A nanobody against an RNA-binding protein from Actinomycetes

The target is an Actinomycetes RNA-binding protein, or possibly one domain of it: MVSRLVSDRGWNESVTSARVFAQWARLVGEDVAEHAQPVALKDGELTVRASSTAWATQLRLLQGKLLHKIAAGVGNGVVKRMRIQGPTAPSWRKGPRHVPGRGPRDTYG

The binder is a nanobody, which starts from this sequence: QVQLVESGGGLVQAGGSLRLSCAASGITLSNYVVGWYRQAPGKERELVAGINDDGSYIYYADSVKGRFTISRDNAKNTVYLQMNSLKPEDTAVYYCAAFILDDGFTQYWGQGTQVTVSS

The predicted pose of the binder on its target:
Amino acid sequence: MVSRLVSDRGWNESVTSARVFAQWARLVGEDVAEHAQPVALKDGELTVRASSTAWATQLRLLQGKLLHKIAAGVGNGVVKRMRIQGPTAPSWRKGPRHVPGRGPRDTYG
Amino acid sequence: QVQLVESGGGLVQAGGSLRLSCAASGITLSNYVVGWYRQAPGKERELVAGINDDGSYIYYADSVKGRFTISRDNAKNTVYLQMNSLKPEDTAVYYCAAFILDDGFTQYWGQGTQVTVSS
């Protein structure tokens, strides 16, 4: 309606970023949305965090399909590429003398 | 009805080779992302190789990179996994899976084929 009242570039990116996040499940489908959440959209790169390493690898193989579905919902050029991250480990470290940690156990998480 | 049927598994000595086949019926496999997964006893199923629908992206797990090759034969509606320089840690049941994302996420799985690599 009045979207031309702010900086065109900044306003458009903020509005389209909000649409990607707000409409995530509708854009990618419930199955994907259950296992993947958008984290950030910067310079056309959408960062998505998967709930497990297995899902992260599947989503990387599906990147083309995901980008196509997003473009169909919010327009071409909004999301140009994806970066898929696995789950955040609770704490990993390689610090050798730390006491509480042990090898990774949350990589499948 | 959709079926994925794996074949080519068996017992092989370390350093040997096997070629797995995943033949599909009921779908045109070239329209699907196809992955080879494996599951060893007591471990989670892991993706070892994958190929997207147009072949522009191929994935290999670090543990098999340089040794395994995934490929398609669209005329036979079949995807292959060539496994070279096999190691005992490659012992697992290998599964073929086909994925598509259209109106929703759809996946099909084969029943698996056993690969056993002896020292």
């Amino acid at each position: 309606m009045v979207s031309r009242l702010v900086s065109d570039r900044g306003w458009n990116e903020s509005v389209t970023s909000a649409r990607v996040f707000a409409q995530w499940a509708r854009l990618v489908g419930e199955d994907v949305a259950e296992h993947a959440q958008p984290v950030a959209l910067k310079d056309g790169e959408l960062t998505v965090r998967a709930s497990s390493t297995a899902w992260a690898t599947q989503l990387r193989l599906l990147q083309g399909k995901l980008l196509h579905k997003i473009a169909a919902g919010v327009g071409n050029g909004v999301v140009k590429r994806m970066r898929i991250q696995g789950p955040t480990a609770p704490s990993w470290r390689k610090g050798p003398r730390h006491v509480p940690g042990r090898g990774p156990r949350d990589t499948y998480g | 009805q959709v079926q994925l049927v794996e074949s080519g598994g068996g017992l092989v000595q370390a350093g040997g080779s096997l070629r797995l086949s995943c033949a599909a019926s009921g779908i045109t496999l070239s329209n699907y992302v196809v992955g080879w997964y494996r599951q060893a006893p007591g471990k989670e199923r892991e993706l070892v190789a994958g190929i997207n629908d147009d072949g522009s992206y191929i994935y290999y797990a670090d543990s098999v990179k340089g040794r395994f090759t995934i490929s398609r034969d669209n005329a036979k509606n079949t995807v292959y996994l060539q496994m070279n320089s096999l190691k005992p840690e490659d012992t697992a049941v290998y599964y073929c899976a086909a994925f598509i994302l259209d109106d929703g996420f759809t996946q099909y799985w084969g029943q698996g084929t056993q690969v056993t690599v002896s020292s």

The site is helical, with the target's V32, W55, L61, L62 and L66 offering nonpolar surface among polar residues such as T57, Q58, K65 and K69. From the nanobody's CDR3, L101 lies against target V32, K65, L66 and K69, F105 against D31, W55 and L62, and F99 against Q58. Binder V33, L47, Y57 and Y59 together cover target T57, L61 and L62, while binder D53 forms a salt bridge with K65.

All structures and binding effects here are computed, and only experiments could confirm them. Each variant is compared with its parent, the best design so far.

We begin with L101I, D102E and D103T in CDR3, which together are predicted to be beneficial. Isoleucine 101 keeps target V32, L66 and K69 but trades K65 for L62. Residue 102 retains its backbone hydrogen bond to K69, and residue 103 has no lasting contact before or after. Target K65 gains a backbone hydrogen bond with binder N31 and packing from D53. We cannot credit any single substitution, and all three are carried forward.

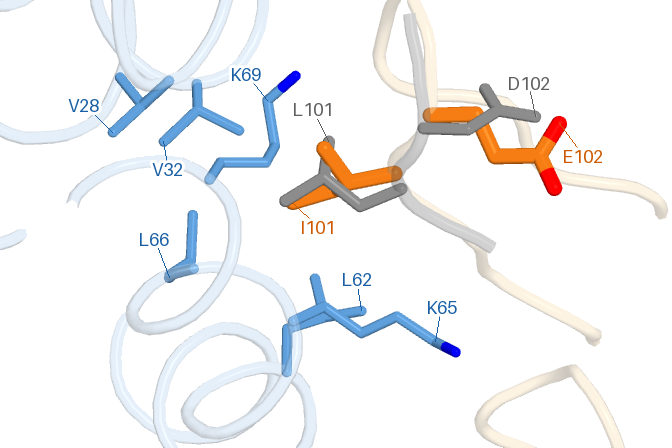
L101I and D102E near target V32, L62, K65, L66 and K69, with old side chains gray, new ones orange and target residues blue. Dashes in these pictures mark polar contacts in a single prediction; the text follows the consensus of the predictions, so the two can differ.

N52F, in CDR2, is predicted to be strongly deleterious. The parent's asparagine only grazes target L61, and with phenylalanine the nanobody can no longer be placed reliably. There may be too little room for a ring here, though we have no trustworthy new contacts to check.

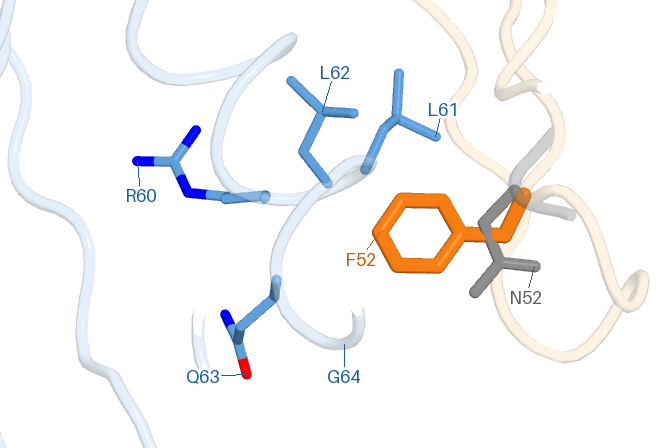
N52F laid onto the parent's pose, near target R60, L61 and L62.

Restoring leucine with I101L is predicted to be deleterious. The side chain still meets target V32, L66 and K69, but gives up L62 for K65. In this parent, isoleucine's branching near the backbone seems to fit the nonpolar surface better, and I101 stays.

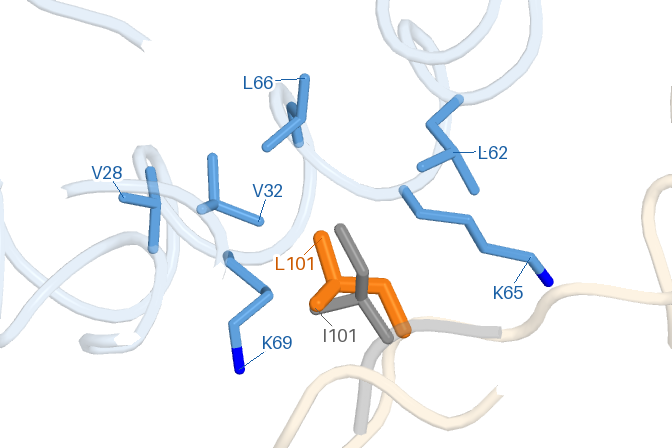
I101L among target V32, L62, K65, L66 and K69.

The combination of G50L, Y57F and F99Y is predicted to be strongly deleterious. In the parent, G50 brushes target L61, Y57 rests on R60 and L61, and F99 on Q58 and L62. The variant has no dependable bound structure. Leucine could crowd the space glycine leaves, or a hydroxyl at 99 could be awkward to bury, but the effects cannot be separated.

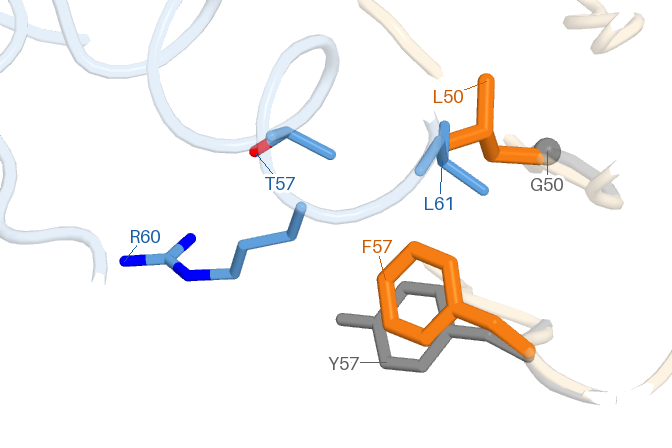
Y57F and G50L overlaid on the parent's pose, with target T57, R60 and L61.

For I51T, Y59D and I101M, the prediction is strongly deleterious, with no clear binding arrangement. Binder I51 hardly reaches target L61, whereas Y59 covers T57 and I101 sits in the patch around V32 and L66. Aspartate replaces a broad ring with a small charged group, and methionine replaces a compact side chain with a flexible one. Either might cost packing.

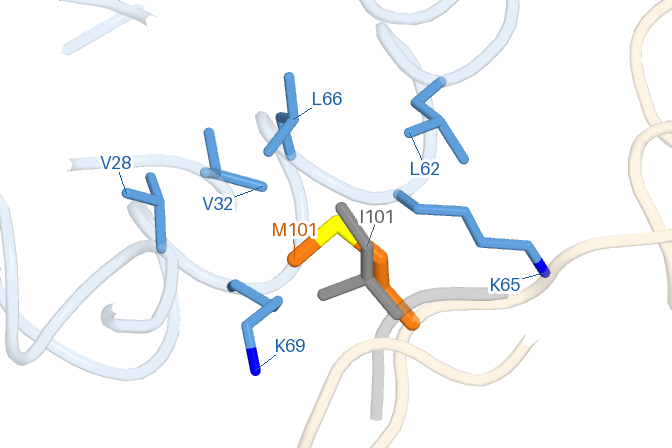
I101M beside target V32, L62, L66 and K69.

A variant carrying N31T, G50R and Y59W is predicted to be strongly deleterious. The original residues supply a backbone hydrogen bond to target K65, a glancing contact with L61 and packing on T57, respectively. Where their replacements would sit is uncertain, but arginine and tryptophan both add bulk to CDR2, so crowding is plausible.

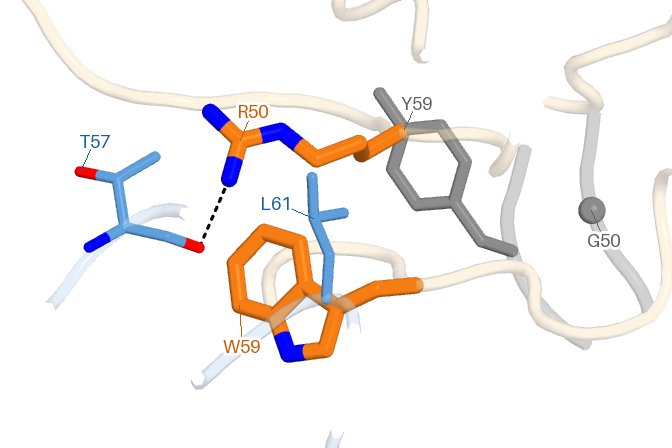
Y59W and G50R with target T57 and L61.

F105Y, in CDR3, is predicted to be neutral. The ring stays against target D31, W55 and L62 and the tyrosine adds a hydrogen bond to Q58, while binder I101 loses touch with V32. Gain and loss may cancel, and a new hydrogen bond often earns little when it replaces bonds to water. The parent keeps F105.

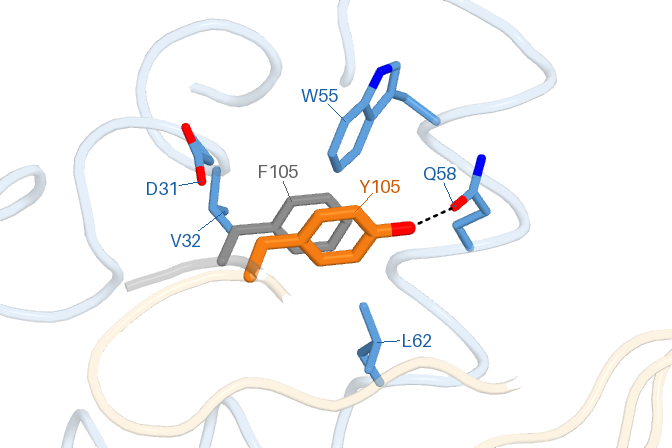
F105Y among target D31, V32, W55, Q58 and L62.

Enlarging a CDR2 ring with Y57W is predicted to be strongly deleterious. Tyrosine lies along target R60 and L61, but tryptophan yields no convincing complex. Since this substitution comes alone, we can infer that the larger ring suits the position poorly.

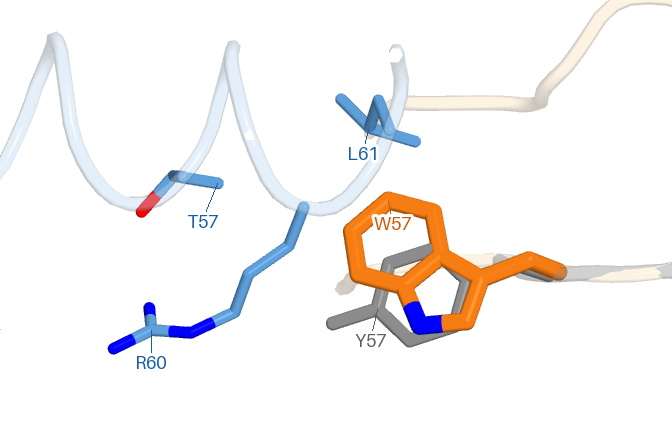
Y57W superimposed on the parent's pose, by target T57, R60 and L61.

Q107M, near the end of CDR3, is predicted to be beneficial. Glutamine has no persistent target contact, methionine only just reaches target Q58, and binder N31 loses its backbone hydrogen bond to K65. These contacts do not explain the gain. M107 becomes part of the parent.

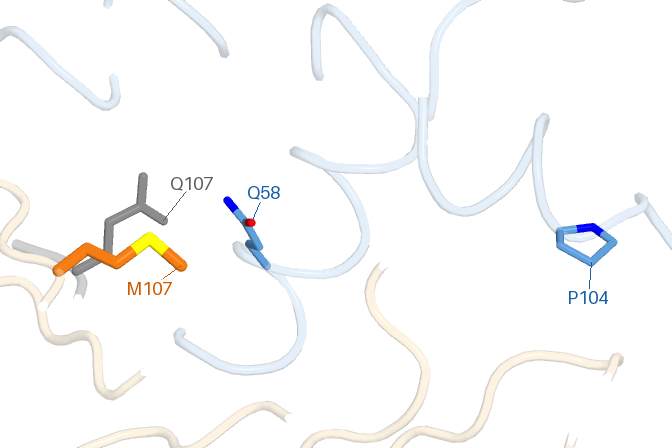
Q107M with target Q58 and P104.

Together, Y57W, Y59M, T103V and F105K are predicted to be strongly deleterious, leaving the binding geometry unresolved. The parent's tyrosines cover target T57, R60 and L61, while T103 skims G29 and K69. F105K puts a charge where a ring meets target W55 and L62, which may hurt, although Y57W is already damaging without it.

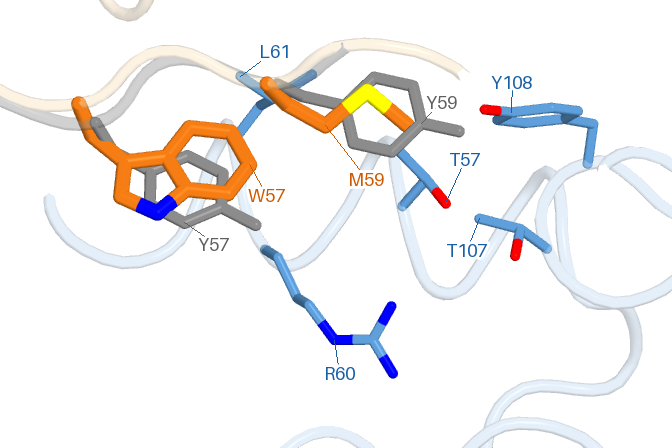
Y57W and Y59M laid onto the parent's pose, near target T57, R60, L61 and Y108.

On its own, Y59K is predicted to be strongly deleterious. Tyrosine presses against target T57, and the lysine variant finds no reliable placement. This parent, with tyrosine at nearby binder position 57, apparently depends on the ring at 59.

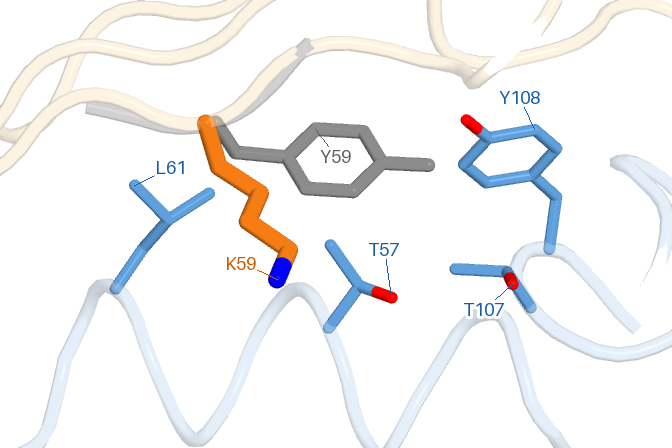
Y59K overlaid on the parent's pose, with target T57, L61, T107 and Y108.

With Y57L, the predicted effect is neutral. Leucine holds on to target L61 and lets go of R60, while binder Y59 now reaches L61 as well. This suggests that covering L61 matters more than having an aromatic ring at 57. The parent is unchanged.

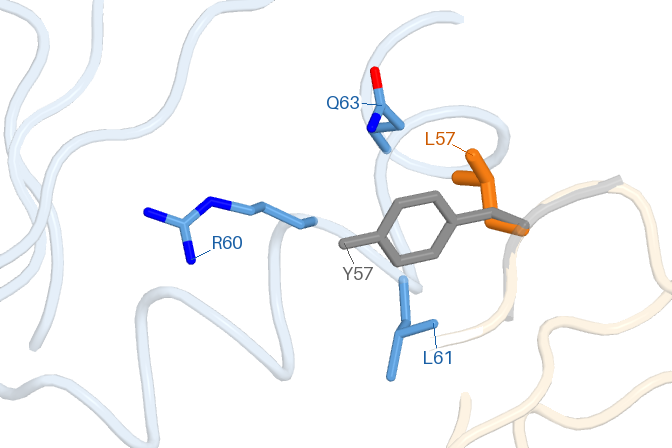
Y57L beside target R60, L61 and Q63.

In CDR3, I100M is predicted to be strongly deleterious. The parent's isoleucine leans on target K65, whereas methionine makes no stable contact and the nanobody shifts. Binder E102 gains a salt bridge with K65, but that apparently cannot make up for the lost packing and altered fit.

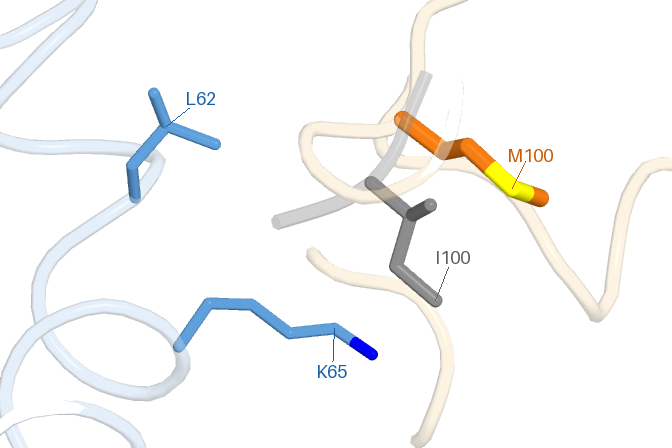
I100M with target L62 and K65.

Combining Y57L, Y59K, I101L and E102D is predicted to be beneficial. The nanobody shifts on the target, with L57 keeping target L61 but losing R60, and K59 touching L61 as well as T57, presumably through its hydrocarbon stem. L101 meets target V32, L62, K65, L66 and K69, just as I101 does in this parent, and D102 preserves the backbone hydrogen bond to K69.

Recall that, taken singly, Y57L is predicted to be neutral, I101L deleterious and Y59K strongly deleterious. The substitutions therefore seem to depend on their surroundings. Perhaps the smaller L57 lets lysine settle against target L61, but no variant isolates that pair. All four pass into the parent.

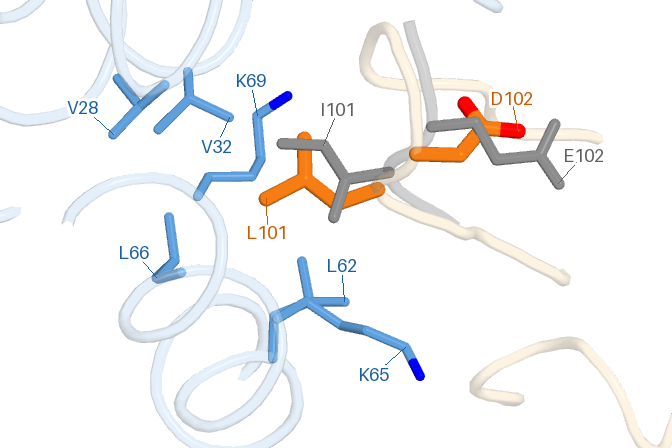
I101L and E102D, with the old binder laid onto the new pose, near target V32, L62, K65, L66 and K69.

The CDR3 set F99Y, L101A and T106S is predicted to be strongly deleterious, and gives no well-defined complex. In the parent, F99 rests on target Q58 and L62, and T106 has no regular partner. Alanine is probably too short to fill leucine's place among target V32, L62 and L66, though the hydroxyl at 99 may contribute too.

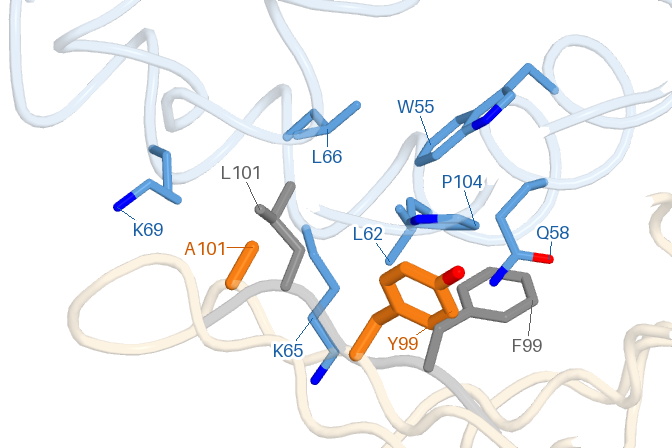
L101A and F99Y among target W55, Q58, L62, L66 and K69.

D102Y alone is predicted to be strongly deleterious. Aspartate makes a backbone hydrogen bond to target K69, and with tyrosine the placement becomes uncertain. A backbone bond does not by itself explain a side-chain preference. Aspartate and glutamate may both suit the positive charge around target K65 and K69, or the ring may disturb the loop.

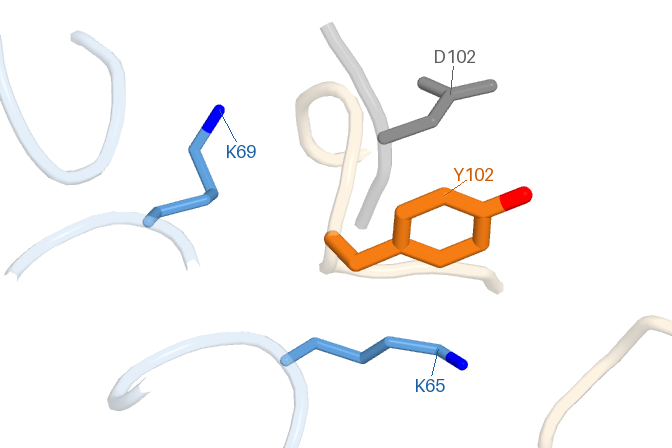
D102Y superimposed on the parent's pose, by target K65 and K69.

When G50N, D53P, L101M and M107V come together, the result is predicted to be strongly deleterious, with no credible bound model. The parent's G50 and M107 lightly touch target L61 and Q58, respectively. Proline removes the charge that pairs with target K65 and may distort CDR2, while methionine could loosen the packing at 101. The blame cannot be assigned to one change.

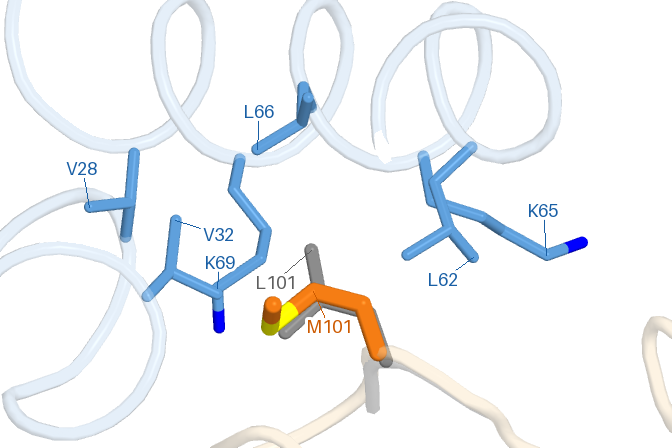
L101M laid onto the parent's pose, among target V32, L62, K65, L66 and K69.

L57W, L101E and T103W are jointly predicted to be strongly deleterious, and their contacts cannot be established. Tryptophans replace a leucine on target L61 and a threonine that grazes K69, and either may be too large. Glutamate at 101 would bring a charge onto target V32, L62 and L66, a likely penalty despite the nearby lysines.

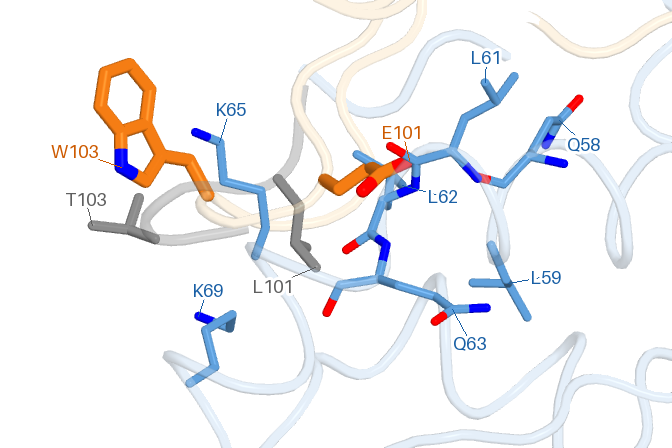
L101E and T103W overlaid on the parent's pose, near target Q58, L61, L62, K65 and K69.

The best design overall is the one obtained with Y57L, Y59K, I101L and E102D: QVQLVESGGGLVQAGGSLRLSCAASGITLSNYVVGWYRQAPGKERELVAGINDDGSLIKYADSVKGRFTISRDNAKNTVYLQMNSLKPEDTAVYYCAAFILDTGFTMYWGQGTQVTVSS

Because positions 101 and 102 return to their original residues, it differs from the start only by Y57L, Y59K, D103T and Q107M. It is predicted to be a far better binder than the start, and its confidently modelled interface includes a hydrogen bond from the nanobody's framework Y37 to target Q58.

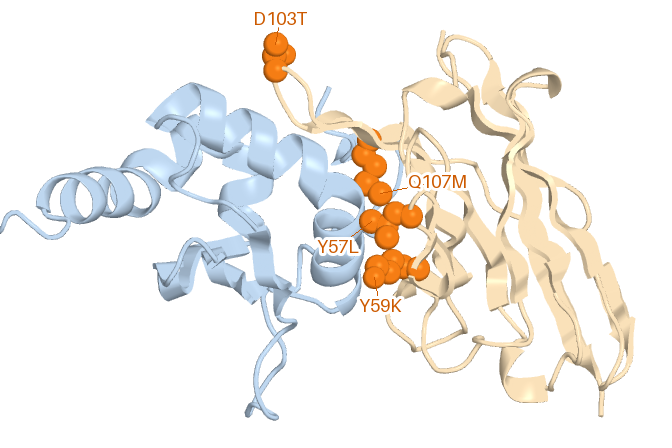
The final complex, with the target pale blue, the binder pale orange and side chains that differ from the start as orange spheres.

So what does this target want from a binder? The predictions favor nonpolar packing on its helices, edged by polar contacts to its lysines. In CDR3, that means leucine or isoleucine at 101, depending on context, against target V32, L62 and L66. It also means phenylalanine or tyrosine at 105 against W55, and isoleucine rather than methionine at 100. An acidic residue is favored at 102, beside target K69, as is methionine at 107, for unclear reasons. Binder F99 on target Q58 and L62, and binder D53 paired with K65, persist in the best design, though neither is tested alone.

Around target T57 and L61, the predictions favor tyrosine or leucine at binder position 57 and tyrosine at 59, with lysine there succeeding only in the combination that includes L57. They argue against phenylalanine at 52, tryptophan at 57 and tyrosine at 102. Less firmly, since these changes come only in groups, they also disfavor enlarging G50, shrinking residue 101, or placing a charge at 101 or 105.